Minibinder substitutions against a staphylococcal SarA/SarZ/Rot-like regulator

The binder covered a surface of the target made of an arginine-rich helix, the start of a neighbouring helix and a pair of strands with their connecting loop, where hydrophobic side chains lay among basic ones. The target was a transcriptional regulator from Staphylococcus with a SarA/SarZ/Rot-like helix-turn-helix domain.

Target sequence: MTDENKAQLLKIYKKYNRVMSYIENKYKLTMNDIAILEIIQQNCRQQNMLMQPFLKIATTELDLSRTKVLASIRRLINQDRVSKLRSTKDERKVFLSMTEENNTKYQTLLDEIEAQVD

Starting binder sequence: MKSFEEVKEKMVEVFKKYGLDAERVGRVMQALHETDPNDPKFAEIKEELEDLIDEALKAFEEAEDDSWEVKMVFFDVLEFIEKRAQEQ

Predicted starting complex, target first:
């Protein structure tokens, strides 16, 4: 590995740790929560998504256990960053949704994170 | 909101529904409830419970079950774990 590549890896590591510490201290969120929130934003804005298909996507993309992904979803719902909707057609089904209010809160969070690394 | 006993009972019922080891999940939940969060064994018990939850989530997915009641039990157990961990 070149000296340039080592320097870039260290720079990435330091930025990652700064963001991780900031979101943990201020919001009680993990870096996994941010990654899951981005996947929700990409998949659950135009249409609602059932929990099971979402778990399959997130576990595959992030290489996380179902339990860790579900714990993250619970935390994000509790902080009003994602919405849980019960189906009107089949009350057994629960959907994940990112409302406009949820997305606005997410964009604010991203702006604050960006400020930490600039 | 829900008592520990209610959450444990509901999770035991989920394990029975999928033919999983219901006695074990009950014992592991009881152990997590009773173990001091500062005891090194707490982390071991917590990890065992998380593995059992993952097994149940796999069974839930394989059954193509979308039951709202079962999903809420998973959320309640995860809340129980988080609250116990925060007592450190």
């Amino acid at each position: 590995m070149t000296d340039e590549n080592k320097a870039q890896l260290l720079k990435i590591y330091k930025k990652y740790n700064r963001v991780m510490s900031y979101i943990e201290n201020k919001y009680k969120l993990t870096m996994n929560d941010i990654a899951i929130l981005e996947i929700i934003q990409q998949n659950c804005r135009q249409q609602n998504m059932l929990m099971q298909p979402f778990l399959k996507i997130a576990t595959t993309e992030l290489d996380l256990s179902r339990t860790k992904v579900l714990a993250s979803i619970r935390r994000l719902i509790n902080q009003d960053r994602v919405s849980k909707l019960r189906s009107t057609k089949d009350e057994r089904k629960v959907f994940l949704s990112m409302t406009e209010e949820n997305n606005t809160k997410y964009q604010t969070l991203l702006d604050e994170i960006e400020a930490q690394v600039d | 909101m829900k008592s520990f006993e209610e959450v444990k009972e509901k999770m035991v019922e989920v394990f029975k529904k999928y033919g999983l080891d219901a006695e074990r999940v009950g014992r592991v939940m009881q152990a997590l409830h009773e173990t001091d969060p500062n005891d090194p064994k707490f982390a071991e018990i917590k990890e065992e419970l998380e593995d059992l939850i993952d097994e149940a989530l796999k069974a839930f997915e394989e059954a193509e079950d979308d039951s709202w009641e079962v999903k809420m039990v998973f959320f309640d157990v995860l809340e129980f774990i988080e609250k116990r961990a925060q007592e450190q």

The 88-residue binder met the target through its third and fourth helices and the loop between them. All structures were computed, and each substitution's effect was inferred from a model's assessment of the interface rather than measured. Each design was made from the template, meaning the best design so far, which was initially the starting sequence.

The first design carried F75W in helix 4, where the phenylalanine lay against target L70, R74 and I77. The result was a large predicted loss. The model could not place the binder reliably, perhaps because tryptophan was too bulky for this patch.

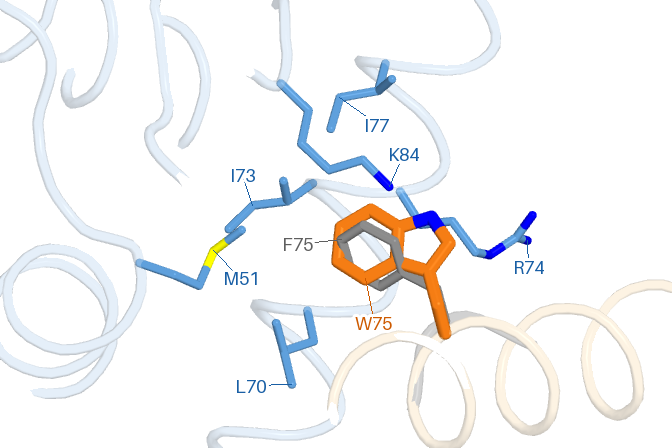
F75W is shown with the old side chain in gray, the new one in orange and target residues, including L70, R74 and I77, in blue. In every panel, a dashed line is a polar contact in that particular model; the text goes by what most predictions agree on, which may be fewer bonds.

E50D and E82F came together. Binder E50, in helix 3, touched target T67 and hydrogen-bonded to it through its own backbone, while binder E82, in helix 4, formed a salt bridge with target R74. The pair was predicted to weaken binding greatly. No dependable complex emerged, and either the shorter side chain or the lost charge could have been responsible.

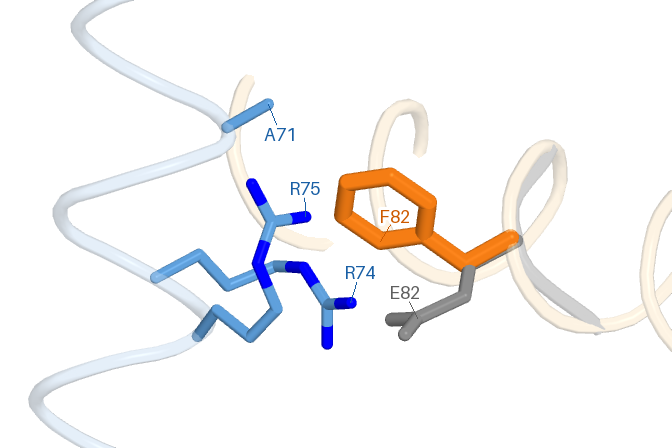
E82F is overlaid on the template's pose beside target A71, R74 and R75.

I53Y replaced a helix 3 isoleucine that rested on target T67. By the model, this design was far less likely to bind. Its placement was uncertain, but a large ring may have fitted poorly where the two helices met.

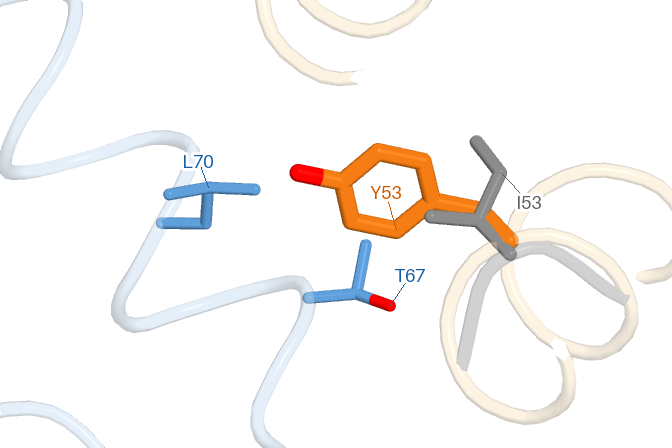
I53Y is overlaid on the template's pose near target T67 and L70.

I53T put a smaller, polar residue at the same contact with target T67. It was predicted to be harmful, though less so than tyrosine, and again left the binding position unresolved. Threonine kept isoleucine's branching, so the missing hydrocarbon surface probably mattered.

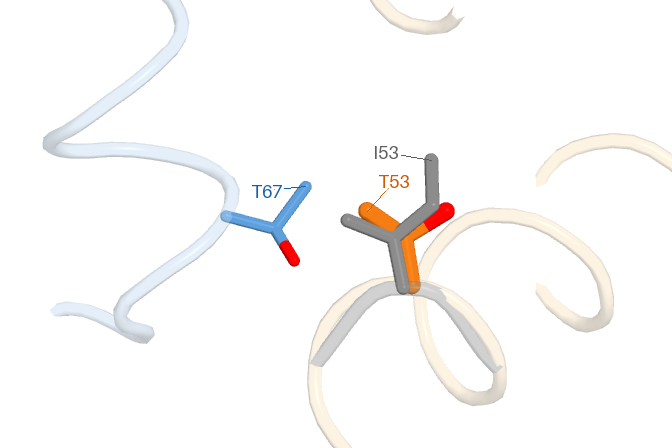
I53T is shown next to target T67.

W68A was combined with F75M in helix 4. The tryptophan touched target R86, R92 and V94, and the phenylalanine touched target L70, R74 and I77. This design was predicted to bind much more weakly. With no reliable structure, it did not by itself reveal which substitution was at fault.

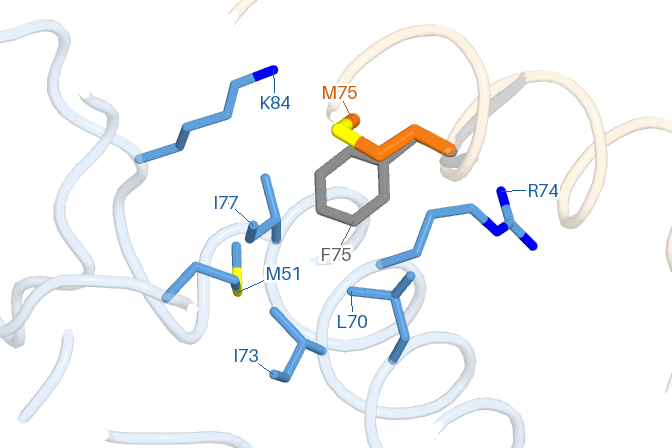
F75M is overlaid on the template's pose among target M51, L70, R74 and I77.

D66E and F75G changed a loop aspartate that only grazed target L50, Q52 and R92, along with the phenylalanine over target L70. A large predicted loss followed, without a settled pose. Glycine removes side-chain packing and tends to destabilize helices, making it the likelier cause, although it was not tested alone.

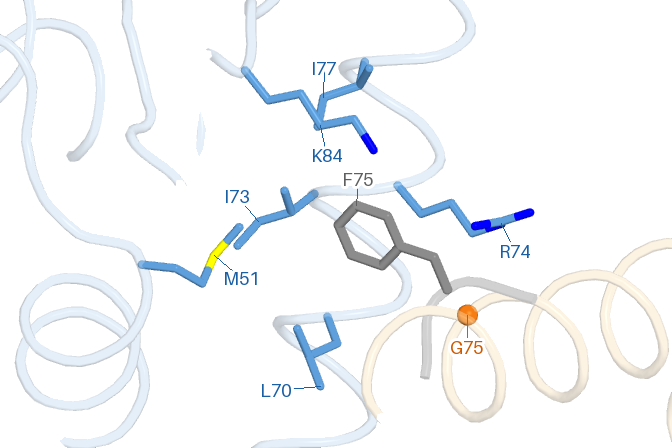
F75G is shown with target M51, L70, R74 and I77.

F75M was then made alone, replacing the ring against target L70, R74 and I77. It was predicted to bind more tightly and became the template. The methionine touched target M51, L70 and R74, and binder D76 took over from binder E82 in pairing with that arginine. A flexible hydrophobic chain probably fitted the patch better than a ring. The result also implicated W68A in the earlier paired loss.

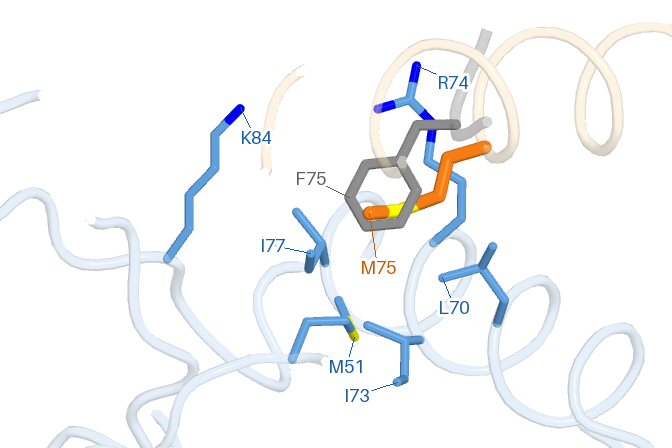
F75M is shown among target M51, L70, R74 and I77.

L57A shortened a helix 3 leucine lying against target R66 and L70. The substitution was predicted to be very harmful. The model no longer found a convincing pose, suggesting that the leucine helped anchor helix 3.

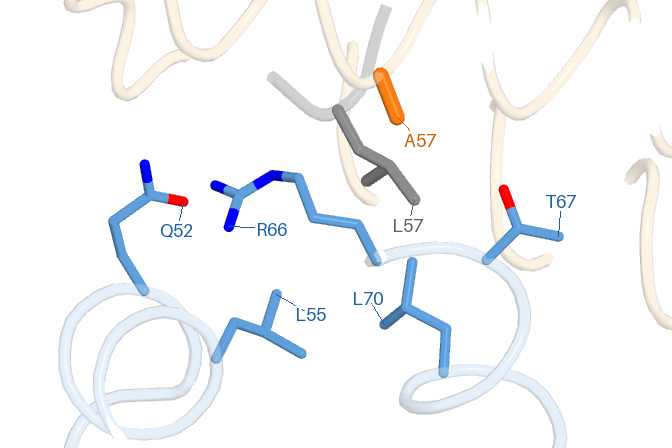
L57A is shown facing target R66, T67 and L70.

M72D replaced a helix 4 methionine that made only slight contact with target R74 and K84. This brought a predicted gain and was carried forward. The aspartate formed salt bridges with both residues, so matching their positive charge was the likely benefit.

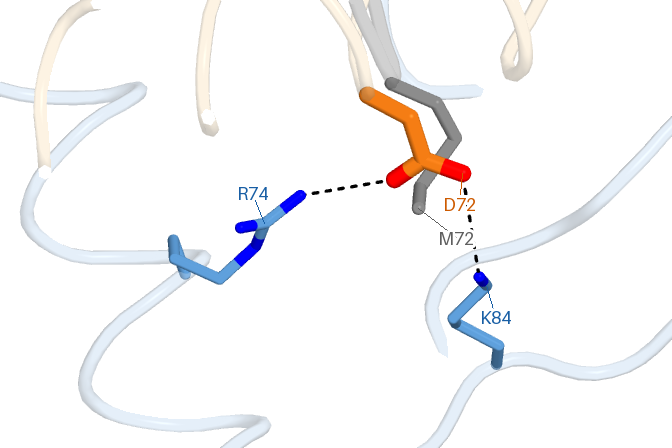
M72D is shown with target R74 and K84.

W68E changed a tryptophan that, in this template, lay against target M51, I77, K84, V94 and L96. Predicted binding weakened sharply, and the template stayed as it was. The glutamate kept only target V94, and binder K71 lost its hydrogen bond to target Q52. In this setting, a small charged residue apparently could not replace the ring's broad packing.

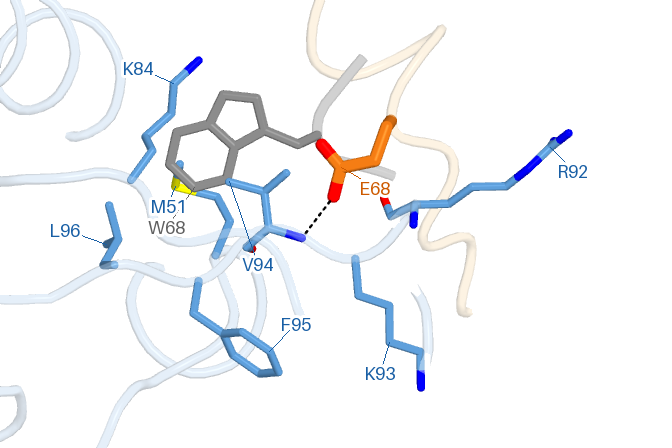
W68E is shown near target M51, K84, V94 and L96.

D66N and K71I were made together. The loop aspartate touched target L50, while the helix 4 lysine touched target M51 and L70 and hydrogen-bonded to target Q52. The pair was predicted to be helpful, and both were kept. Binder N66 hydrogen-bonded to the backbone of target Q52 and V94, and binder I71 settled against target M51 and V94. Either a better-anchored loop or better hydrophobic packing could explain the gain. Binder W68, meanwhile, lost contact with target M51 and I77.

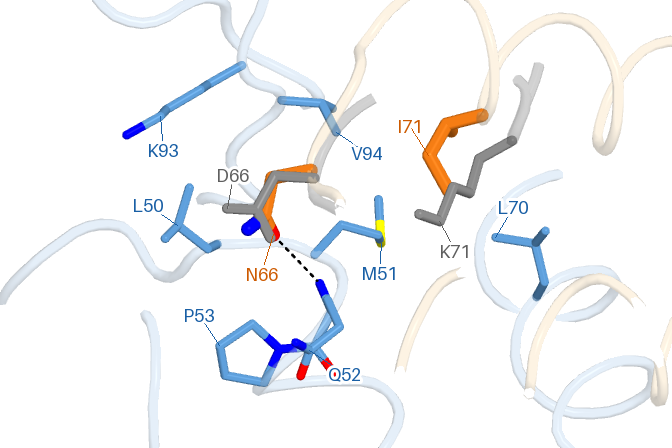
D66N and K71I are shown with target L50, M51, Q52 and V94.

F60A was paired with W68E. The helix 3 phenylalanine rested on target Q52, and the tryptophan now lay along target K84, L85, R86 and V94. By the model, this design was more likely to bind, and it became the template. The alanine hardly reached target Q52, while the glutamate touched target R92 and V94 and formed a salt bridge with target R86. Glutamate may have suited the position once it faced more basic surroundings, but its effect was not separated from that of F60A.

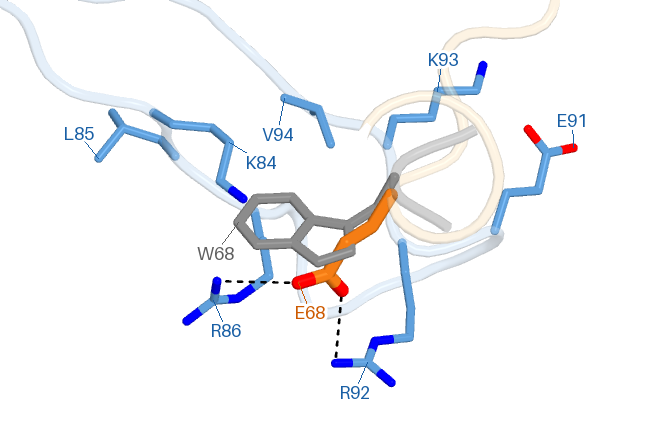
W68E is shown beside target K84, R86, R92 and V94.

N66W replaced the loop asparagine, which by then hydrogen-bonded to the backbone of target M51, Q52 and V94. The design was predicted to bind more weakly. Tryptophan touched target M51, Q52 and L55 and made hydrogen bonds of its own, but binder D65 and E68 lost theirs to target Q52 and R92, respectively. The ring probably disturbed the loop's fit.

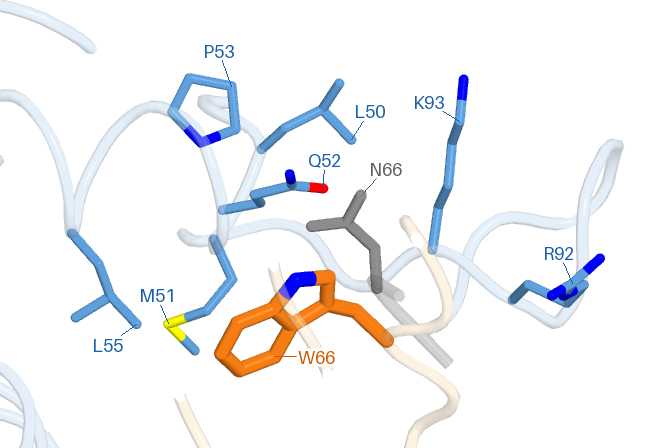
N66W is shown near target L50, M51, Q52 and L55.

I53Y and E79W altered the isoleucine on target T67 and a helix 4 glutamate lying against target R74. Together they gave a large predicted loss. Both rings kept those partners, but binder E50 lost its hold on target T67, and binder D54 its hydrogen bond to the backbone of target R66. Given its earlier result alone, tyrosine was the likelier cause, perhaps by displacing helix 3.

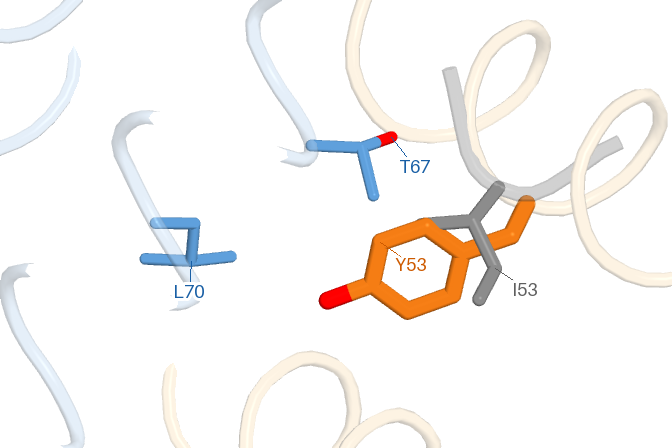
I53Y is shown against target T67 and L70.

I53A and L57F shrank the residue on target T67 and enlarged the one spanning target R66, T67 and L70. The combination was predicted to weaken binding severely. Phenylalanine kept the leucine's partners, but alanine made no consistent contact, and binder E50 and D54 lost hydrogen bonds. Either change could have upset the seating of helix 3.

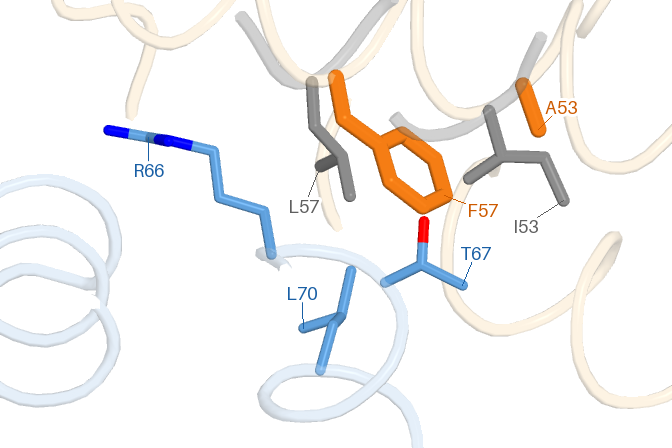
L57F and I53A are shown with target R66, T67 and L70.

E61N replaced a helix 3 glutamate that formed a salt bridge with target R66. It was predicted to be harmless but offered no clear gain and was not kept. The asparagine hydrogen-bonded to the side chain and backbone of target Q52, which may have offset the lost charge pair.

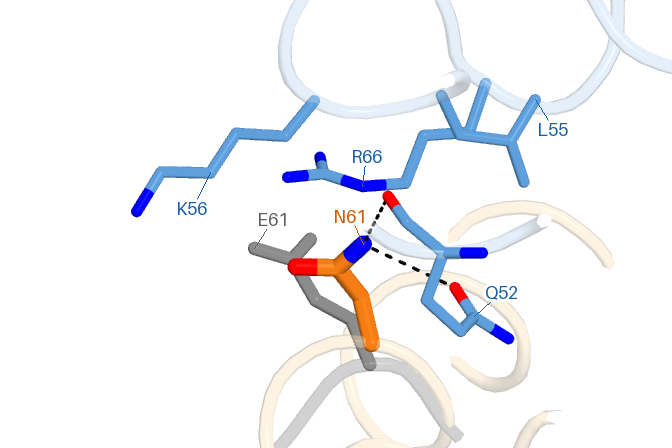
E61N is shown near target Q52, K56 and R66.

I53K put a long, positively charged side chain in place of the isoleucine on target T67. The design was predicted to bind far more weakly, and the model could not settle on a position for it. Lysine probably failed to reproduce isoleucine's compact hydrophobic fit, and its charge may have been unwelcome beside this arginine-rich target helix.

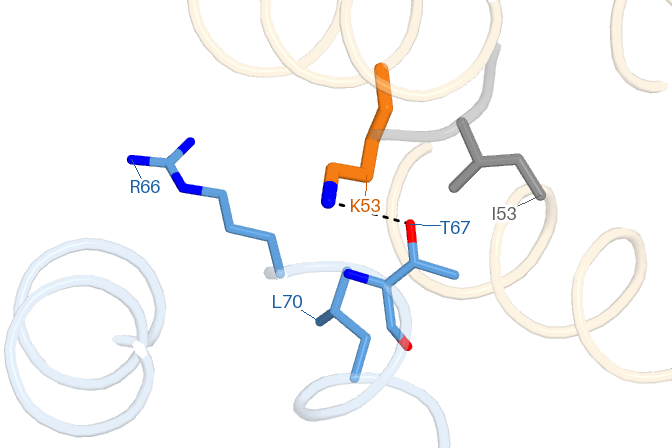
I53K is shown near target R66, T67 and L70.

E79Y changed the glutamate lying against target R74. Predicted binding was essentially unchanged, and the template was retained. Tyrosine rested on the same arginine, suggesting that this contact did not require a negative charge.

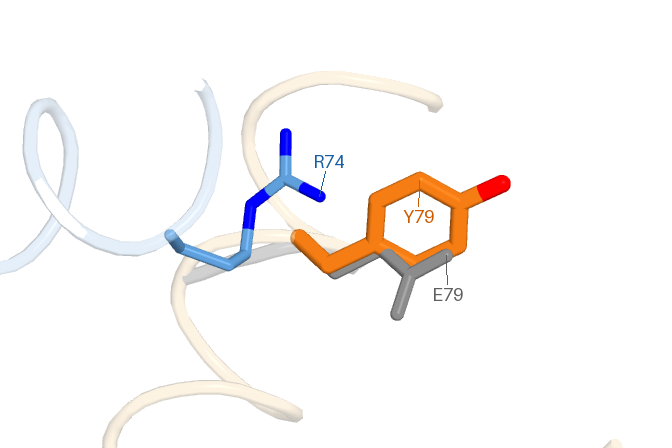
E79Y is shown beside target R74.

The best design overall carried F60A, D66N, W68E, K71I, M72D and F75M. It was predicted to bind far more tightly than the starting binder, and its interface was modelled with confidence.

Final binder sequence: MKSFEEVKEKMVEVFKKYGLDAERVGRVMQALHETDPNDPKFAEIKEELEDLIDEALKAAEEAEDNSEEVIDVFMDVLEFIEKRAQEQ

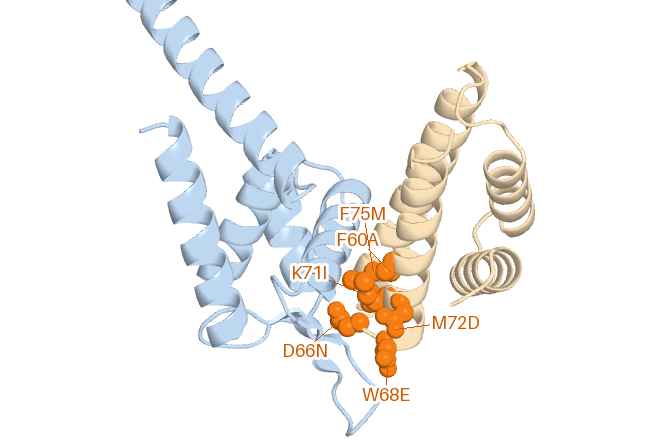
The final complex is shown with the target in pale blue, the binder in pale orange and the substituted side chains as orange spheres.

The predictions favored a binder whose helix 3 sat closely on target R66, T67 and L70, with medium-sized aliphatic side chains at binder I53 and L57 and hydrogen bonds from binder E50 and D54. On helix 4, they favored a hydrophobic face of I71, F74, M75 and L78 over target M51, L70 and V94, with methionine preferred to either ring tried at binder position 75. Around that core, binder D72 and E68 supplied negative charges for target K84 and R86, and binder N66 tied the loop to the target backbone. Binder A60, N66, E68 and I71 were introduced through paired substitutions, so their individual contributions remained uncertain, while binder positions 61 and 79 tolerated asparagine and tyrosine, respectively.

The predictions argued against replacing binder I53 or L57, putting tryptophan at binder position 66 or 75 and, less certainly, putting glycine at 75. They favored glutamate over tryptophan at binder position 68 only in the company of A60, N66 and I71.